Mutating an antibody Fv against Cas2

The starting design is an antibody Fv that sits across helices, loops and a strand of the CRISPR-associated endoribonuclease Cas2 from a Planctomycetales bacterium. All structures and binding outcomes here are computed, not measured.

Target sequence: MLALVIYDISQDKARKKVADHLLDLGLVRTQYSVFLGTVDKNRLDELVLFAESQLDATDKLYVIPVQRDDLSAARVVGLGFDEQLVTDEILTKVI

Starting design: VH: QVQLQESGAELMKPGASVKLSCKTSGYTFTDYYMEWLKQRPGHGLEWVGEIDPNSGFAKYNEKFKGRATFTADTSSNMAYMQLSSLTTEDSAIYYCARLIETDPDALKYWGQGTSVTVSS VL: DIVMTQSPSSLSVSAGEKVTLSCKSSQSLLSTRKKINAVAWYQQKPGQAPKLLIYGGSTRESGVPDRFTGSGSGTDFTLTISSVQAEDLAVYYCQNDYYMPYTFGAGTKLELK

Predicted complex (target, then binder):
Amino acid sequence: MLALVIYDISQDKARKKVADHLLDLGLVRTQYSVFLGTVDKNRLDELVLFAESQLDATDKLYVIPVQRDDLSAARVVGLGFDEQLVTDEILTKVI
Amino acid sequence: QVQLQESGAELMKPGASVKLSCKTSGYTFTDYYMEWLKQRPGHGLEWVGEIDPNSGFAKYNEKFKGRATFTADTSSNMAYMQLSSLTTEDSAIYYCARLIETDPDALKYWGQGTSVTVSS
Amino acid sequence: DIVMTQSPSSLSVSAGEKVTLSCKSSQSLLSTRKKINAVAWYQQKPGQAPKLLIYGGSTRESGVPDRFTGSGSGTDFTLTISSVQAEDLAVYYCQNDYYMPYTFGAGTKLELK
């Protein structure tokens, strides 16, 4: 399933751990605090629990499910993201 | 043993660009942000920003956004800072630095500093 | 941006004296989950990079002499040097380690009489 993950995390090491976990799940970093990609719901639930263990009281993390059609309709200003990469289908098949 | 080795002093003219380097060793380069700091006499220390070497994404202090660019080369364990449209206000010592291993955050490892002088 | 205000800007003391350096933040730097203050203190001698002395408000970095003590909470922080040595002549900076942009105080210059 396709998800958008956005966070605001104050401590560098906590932010690094969350970012690295999102990369390990196969999400693509599209901005400094924004990740987009395809992930299993169970693995996403584990990420949320991991983030809860790392975040302070003032920190935030949002996981937003995204439909493929909504992503394809996105308006982008500036450098965009690779739609094939964030949907994961092409990278998995190119081994 | 963590080491950060910065490039040599730079003498620049206004309007030019400069690219500073930070060679890292003694740790896994992609495990930590690389921090960049500026120190001007009479103005103390300023955080310029940081880069995540694992993805190449960077965050900049707004004072430097649009003029500072961070890059990281994981094949050589090198971090870079480019500063464009130089003015005399950019004359400073620039440091690369890395956080301590333990919580809470603090800057334990520092390069020796690179002096940049901008004069007409 | 969080403003870090250090005082005094400079002081001149005799060897063996106790000194207290003040640092105040414009916002609380207390990590409520970790129960620590996200403040670091650095010592900088002429021609050298800053050296980490204290982090988490009160944790002394390895190799830093016992005479250096960090304390305070919320918005008010102090660095105490219990018996100043000649080698302690430096500029001391406090830093907000909690909220971007990470900000430093203007420094306190410590001189011997």
């Amino acid at each position: 399933m396709l998800a958008l993950v956005i966070y605001d995390i104050s401590q560098d090491k906590a932010r690094k751990k969350v970012a690295d976990h999102l990369l390990d799940l196969g999400l693509v970093r599209t901005q400094y605090s924004v990740f987009l990609g395809t992930v299993d719901k169970n693995r996403l639930d584990e990420l949320v629990l991991f983030a809860e263990s790392q975040l302070d009281a003032t920190d935030k993390l949002y996981v937003i499910p995204v439909q493929r059609d909504d992503l394809s309709a996105a308006r982008v200003v500036g450098l965009g993201f690779d739609e094939q990469l964030v949907t994961d289908e092409i990278l998995t098949k190119v081994i | 043993q963590v080491q950060l080795q910065e490039s040599g002093a730079e003498l620049m003219k206004p309007g030019a660009s400069v690219k500073l380097s930070c060679k890292t060793s003694g740790y896994t380069f992609t495990d930590y942000y690389m921090e960049w700091l500026k120190q001007r006499p009479g103005h103390g220390l300023e955080w310029v920003g940081e880069i995540d070497p694992n993805s190449g994404f960077a965050k900049y202090n707004e004072k430097f956004k649009g003029r500072a660019t961070f890059t990281a080369d994981t094949s050589s364990n090198m971090a870079y800072m480019q500063l464009s449209s130089l003015t005399t206000e950019d004359s400073a010592i620039y440091y690369c630095a890395r956080l301590i291993e333990t919580d809470p955050d603090a800057l334990k490892y520092w390069g020796q500093g690179t002096s940049v002088t901008v004069s007409s | 941006d969080i403003v870090m205000t250090q005082s005094p800007s400079s002081l001149s003391v005799s060897a063996g004296e106790k000194v207290t350096l003040s640092c105040k933040s414009s916002q609380s730097l207390l990590s409520t989950r970790k129960k620590i203050n996200a403040v670091a203190w650095y010592q900088q001698k002429p021609g050298q990079a800053p050296k980490l002395l204290i982090y988490g408000g009160s944790t002394r970095e390895s190799g830093v002499p016992d005479r250096f003590t960090g304390s305070g909470s919320g918005t008010d922080f102090t660095l105490t040097i219990s018996s100043v040595q000649a080698e302690d002549l430096a500029v001391y900076y406090c830093q907000n380690d909690y909220y971007m942009p990470y900000t430093f105080g203007a420094g306190t210059k410590l001189e011997l009489k």

Residues are numbered sequentially along each chain, not by an antibody scheme. The heavy-chain loops cover the target's helical Asp12 to Asp20 region and its Arg29 to Tyr32 stretch. The light-chain loops reach target Ser10 to Arg15 and Glu52 to Asp56. Each mutant is built on and compared with the working design, meaning the best so far.

Mutant 1. Q: Heavy-chain Phe57 lies against target Arg29, Thr30, Gln31 and Tyr32, so what does p.Phe57Ser do? A: It is strongly disfavored by the calculation, and no reliable pose emerges. Serine is probably too small and polar to cover the surface beneath the ring.

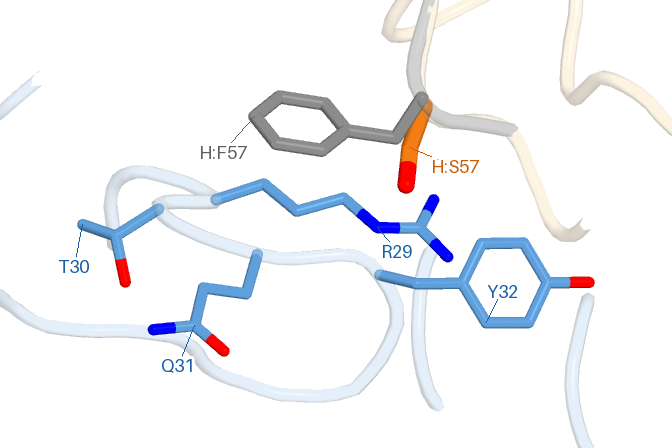
Heavy-chain p.Phe57Ser is overlaid on the earlier pose, with the old side chain gray, the new one orange, and target Arg29 to Tyr32 blue. The close-ups each come from a single predicted structure, whose polar contacts are dashed; the description keeps to bonds found in a majority of the models.

Mutant 2. Q: What about heavy-chain p.Asp52Thr with p.Thr102Gly, where Asp52 forms salt bridges with target Lys16 and Arg29, and the Thr102 backbone hydrogen-bonds to target Lys13? A: The pair scores far below the working design and cannot be placed with confidence. Lost charge pairing or a floppier CDR-H3 could be responsible.

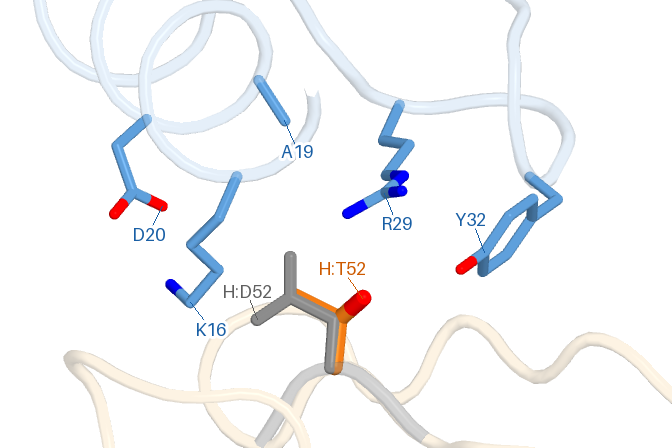
Heavy-chain p.Asp52Thr is overlaid on the earlier pose near target Lys16, Asp20 and Arg29.

Mutant 3. Q: How does heavy-chain p.Ile100Trp fare, at a position whose backbone hydrogen-bonds to target Lys13? A: Predicted affinity is lower. That bond survives, but those from heavy-chain Tyr33 to target Arg15 and light-chain Asp97 to target Gln11 disappear, suggesting that the bulk disturbs the wider fit.

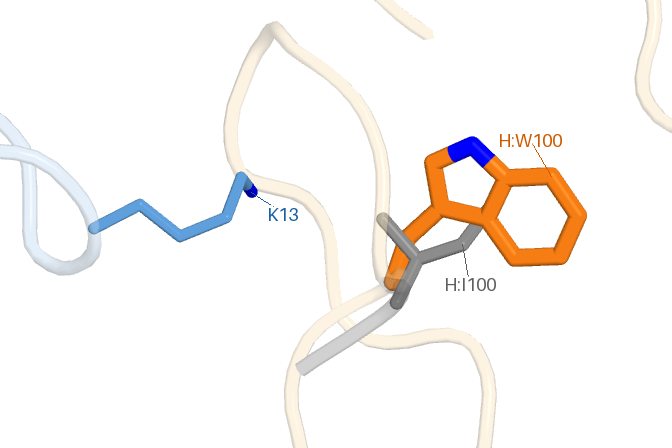
Heavy-chain p.Ile100Trp is shown beside target Lys13.

Mutant 4. Q: Heavy-chain Glu101 only grazes target Lys13, so what follows from p.Glu101Trp? A: The modelled interaction gets weaker. Tryptophan rests against target Lys13 and Lys16, but heavy-chain Ile100 and Thr102 lose their backbone hydrogen bonds to that Lys13, which may outweigh the added packing.

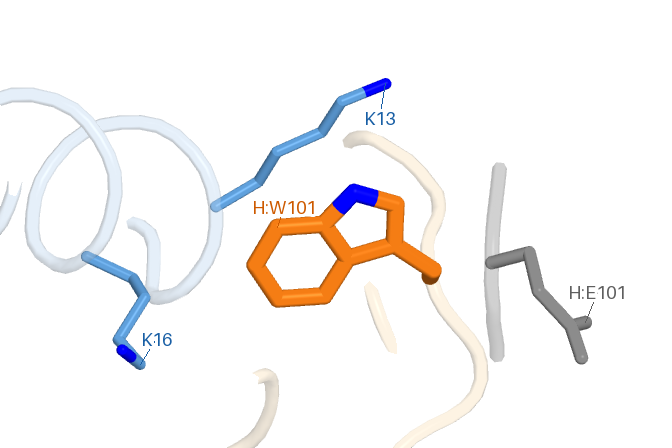
Heavy-chain p.Glu101Trp appears with target Lys13 and Lys16.

Mutant 5. Q: Light-chain Thr32 hydrogen-bonds to target Asp56 through both backbone and side chain. What does p.Thr32Ala do? A: It is predicted to be tolerated, with little change, and is not kept. Alanine hardly reaches the aspartate, so those bonds appear dispensable.

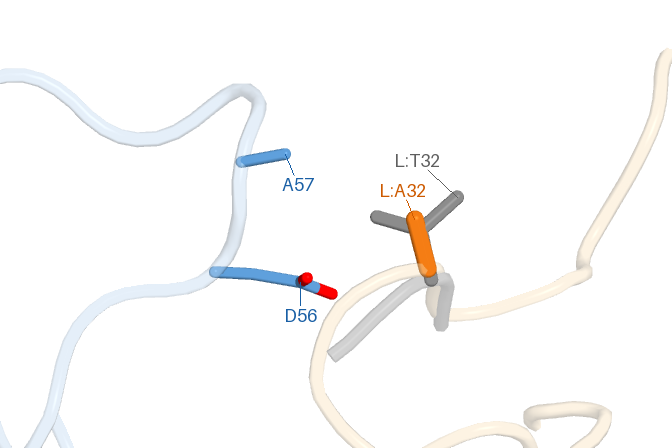
Light-chain p.Thr32Ala is shown with target Asp56 and Ala57.

Mutant 6. Q: Heavy-chain Tyr33 rests on target Asp12 and Lys16 and hydrogen-bonds to target Arg15. What does p.Tyr33Phe do? A: It is favored by the calculation and becomes the working design. The ring now packs against all three residues, although light-chain Thr32 loses its bonds to target Asp56. This site may value ring contact over a hydroxyl that is costly to bury.

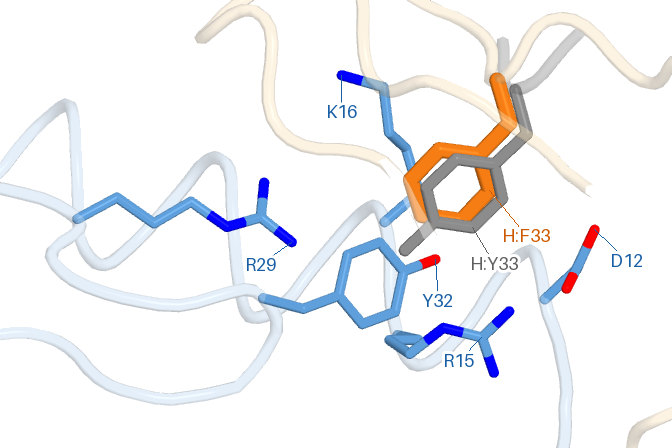
Heavy-chain p.Tyr33Phe is drawn among target Asp12, Arg15 and Lys16.

Mutant 7. Q: What happens when heavy-chain p.Asn54Asp and light-chain p.Ser31Arg replace residues that hydrogen-bond to target Asp20 and Asp56, respectively? A: Predicted affinity is lower. The arginine gains a salt bridge to target Asp56 and a hydrogen bond to target Gln11, but the new aspartate faces target Asp20. Repulsion there may outweigh any gain.

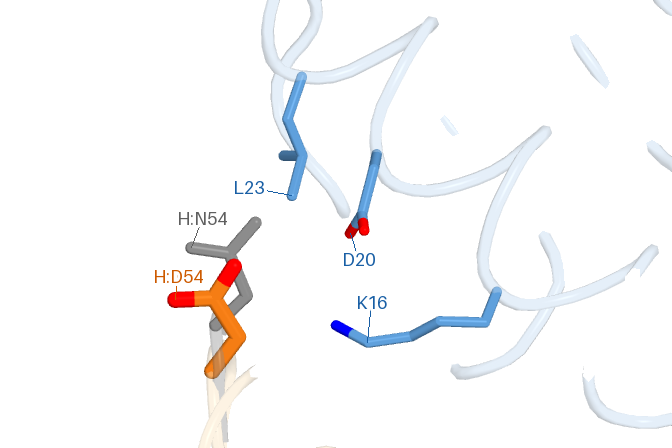
Heavy-chain p.Asn54Asp is shown near target Lys16, Asp20 and Leu23.

Mutant 8. Q: What if heavy-chain p.Asn54Asp comes instead with light-chain p.Arg33Lys, replacing an arginine that contacts target Asp56 and hydrogen-bonds to the backbone of target Glu52 and Leu55? A: This scores below the working design. Lysine keeps the bonds to Glu52 and Leu55, but the position's backbone bond to target Asp56 goes, and like charges again meet at target Asp20. Either change could contribute.

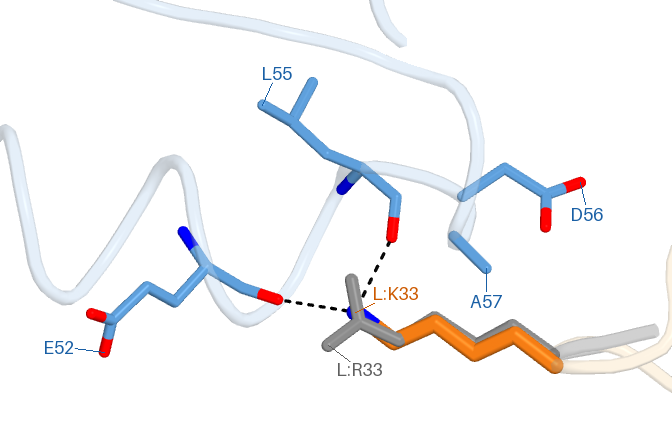
Light-chain p.Arg33Lys appears with target Glu52, Leu55 and Asp56.

Mutant 9. Q: How does heavy-chain p.Asn54Asp fare alone, replacing the hydrogen-bond partner of target Asp20? A: It is predicted to be damaging. A neutral amide gives way to a carboxylate beside another carboxylate, and their likely repulsion could also account for the previous two results.

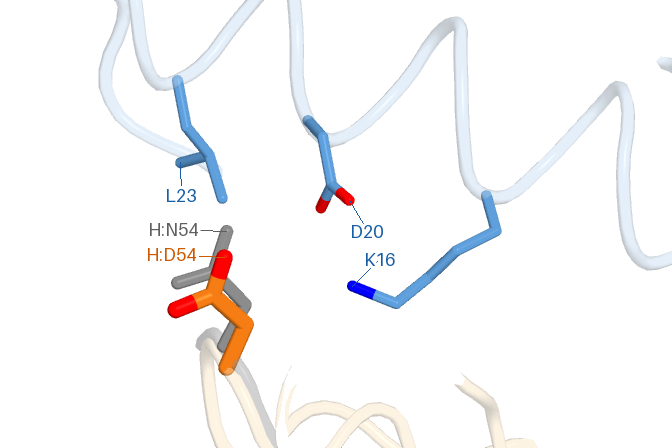
Heavy-chain p.Asn54Asp is drawn with target Lys16, Asp20 and Leu23.

Mutant 10. Q: With light-chain Arg33 holding target Glu52, Leu55 and Asp56, what comes of p.Arg33Val? A: The modelled interaction gets much weaker. The Fv adopts a different pose, with valine against target His21, Leu25 and Glu46. A short nonpolar side chain cannot donate the hydrogen bonds that arginine and lysine offer, so an anchor is probably lost.

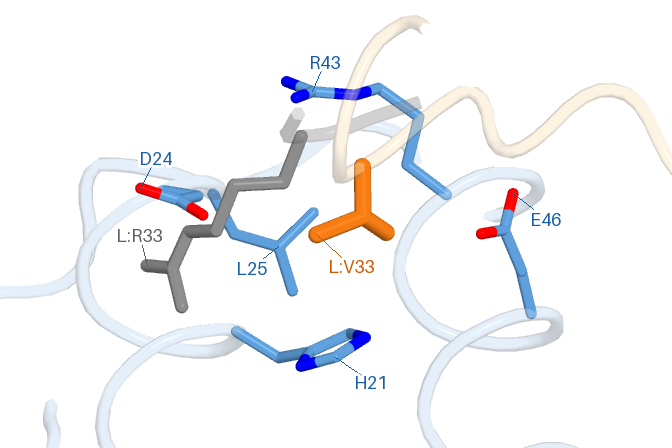
Light-chain p.Arg33Val is shown near target His21, Leu25 and Glu46, with the earlier binder overlaid on the mutant's pose.

Mutant 11. Q: What does heavy-chain p.Ala58Thr do, given that alanine just brushes target Tyr32? A: Predicted affinity is far lower. Threonine's contact is equally faint, and light-chain Thr32 regains a hydrogen bond to target Asp56. The contacts do not explain the drop.

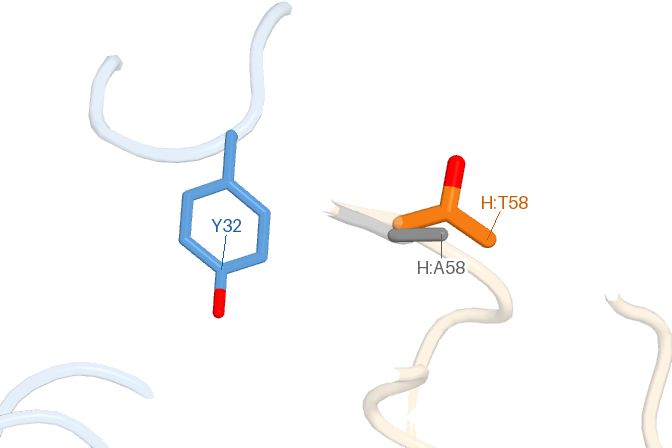
Heavy-chain p.Ala58Thr is shown beside target Tyr32.

Mutant 12. Q: What does heavy-chain p.Asp31Glu do, given that aspartate scarcely meets target Lys16? A: It scores about level with the working design, which stays unchanged. The longer acid remains at the fringe and seems to add nothing.

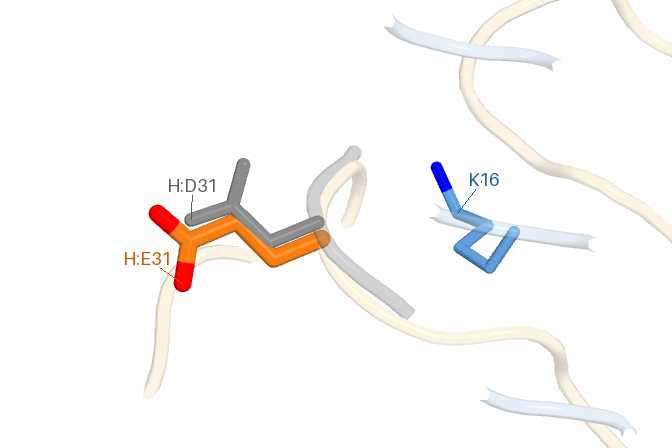
Heavy-chain p.Asp31Glu appears beside target Lys16.

Mutant 13. Q: Light-chain Ser31 and Tyr98 both hydrogen-bond to target Asp56, and the tyrosine also leans on it and on target Gln11. What of p.Ser31Arg with p.Tyr98Phe? A: The pair is predicted to be advantageous, and both are carried forward. Arginine forms a salt bridge with target Asp56, hydrogen-bonds to target Ser10 and lies along target Gln11, while phenylalanine makes only glancing contact. Charge pairing is a plausible cause, but neither mutation is tested alone.

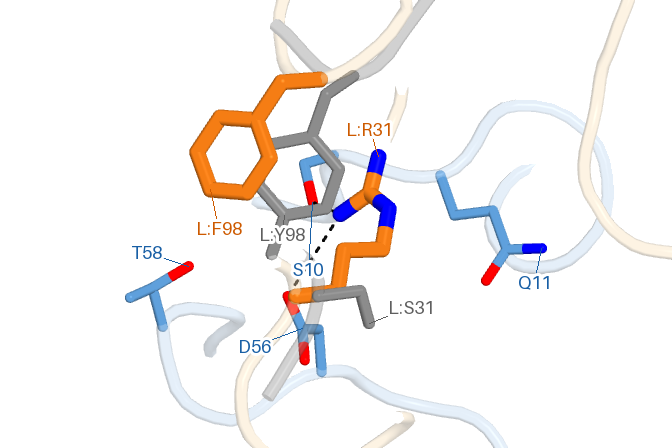
Light-chain p.Ser31Arg and p.Tyr98Phe are drawn with target Ser10, Gln11 and Asp56.

Mutant 14. Q: Light-chain Arg31 now spans target Ser10, Gln11 and Asp56, and light-chain Tyr99 rests on that serine. What of p.Arg31Leu with p.Tyr99Phe? A: The calculation strongly disfavors the pair and finds no dependable pose. Losing the salt bridge is a likely cause, though the missing tyrosine hydroxyl may also matter.

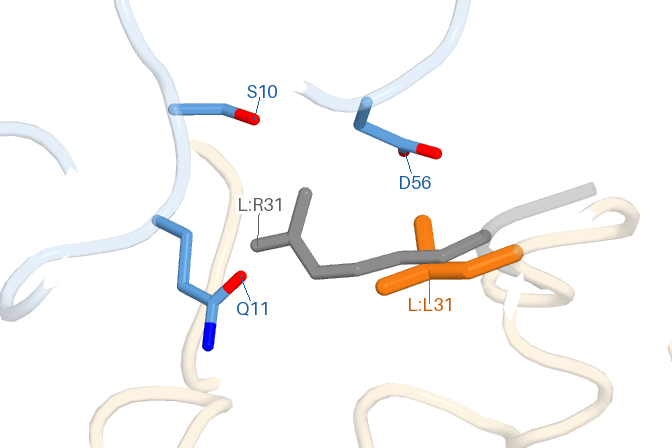
Light-chain p.Arg31Leu is overlaid on the earlier pose near target Ser10, Gln11 and Asp56.

Mutant 15. Q: How do heavy-chain p.Phe57Trp and p.Pro104Asp fare together, where phenylalanine covers target Arg29 to Tyr32 and proline skims target Lys13? A: They score below the working design. Tryptophan covers the same stretch and the new aspartate makes little contact, while heavy-chain Asp105 loses its salt bridge to target Lys13. A rearranged CDR-H3 may be the cost, but the two effects cannot be separated.

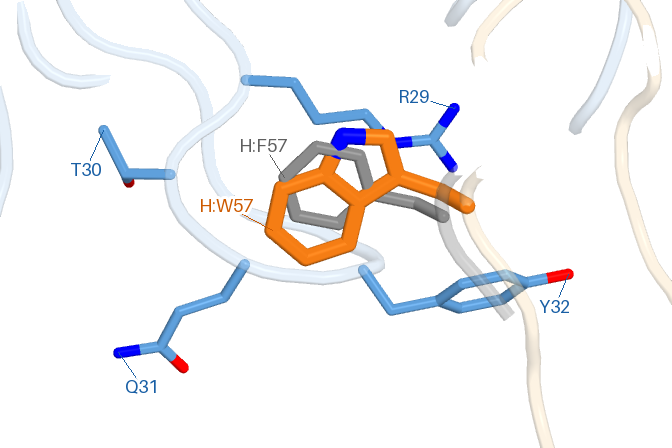
Heavy-chain p.Phe57Trp is shown against target Arg29 to Tyr32.

Mutant 16. Q: Heavy-chain Thr102 hydrogen-bonds to target Lys13 through its backbone, so what does p.Thr102Gln do? A: The modelled interaction gets weaker. That bond persists, but light-chain Lys34 and Tyr102 lose hydrogen bonds to target Gln54 and Arg15, respectively. Threonine may help set a loop shape that seats both chains.

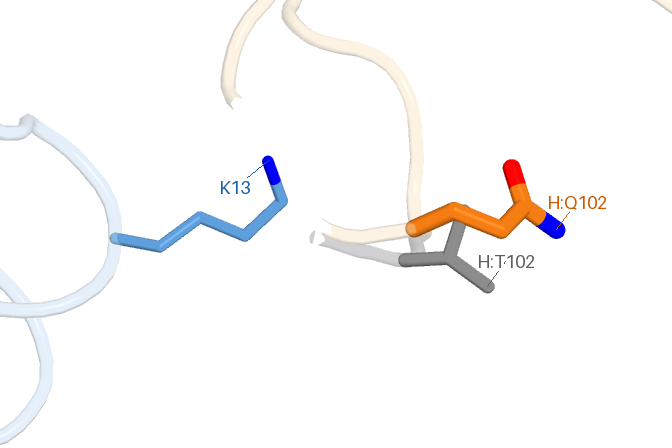
Heavy-chain p.Thr102Gln appears beside target Lys13.

The best design overall is mutant 13, carrying heavy-chain p.Tyr33Phe with light-chain p.Ser31Arg and p.Tyr98Phe. It scores far above the starting design, and its interface is predicted with confidence.

Final design: VH: QVQLQESGAELMKPGASVKLSCKTSGYTFTDYFMEWLKQRPGHGLEWVGEIDPNSGFAKYNEKFKGRATFTADTSSNMAYMQLSSLTTEDSAIYYCARLIETDPDALKYWGQGTSVTVSS VL: DIVMTQSPSSLSVSAGEKVTLSCKSSQSLLRTRKKINAVAWYQQKPGQAPKLLIYGGSTRESGVPDRFTGSGSGTDFTLTISSVQAEDLAVYYCQNDFYMPYTFGAGTKLELK

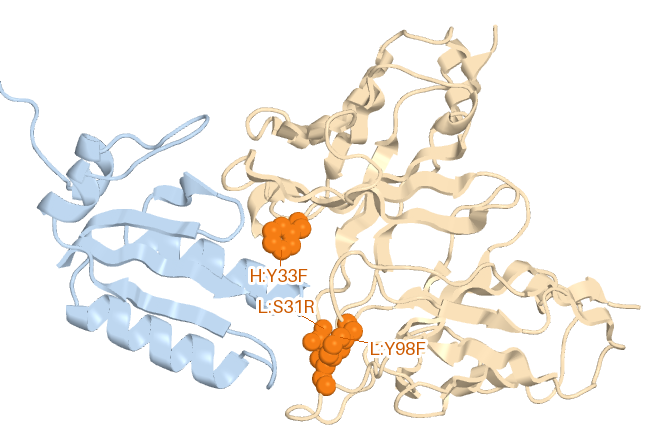
The final complex is shown with the target pale blue, the binder pale orange and the side chains that differ from the start as orange spheres.

On the heavy-chain side, the predictions favor acids facing the target's basic residues: Glu50 for target Arg15, Asp52 for target Lys16 and Arg29, and Asp105 for target Lys13. They also favor phenylalanine for packing at heavy-chain positions 33 and 57, and neutral Asn54 opposite target Asp20. On the light-chain side, they favor long, positive side chains around target Asp56: Arg31, introduced together with Phe98, and Arg33, which reaches the target backbone. Light-chain position 32 tolerates alanine, and heavy-chain position 31 tolerates glutamate.

The predictions argue against an acid at heavy-chain position 54, serine at 57, threonine at 58, tryptophan at 100 or 101, and glutamine at 102. Mutants that swap either light-chain arginine for a nonpolar residue also fare poorly. Even where a side chain makes little direct contact, extra bulk can cost modelled hydrogen bonds elsewhere.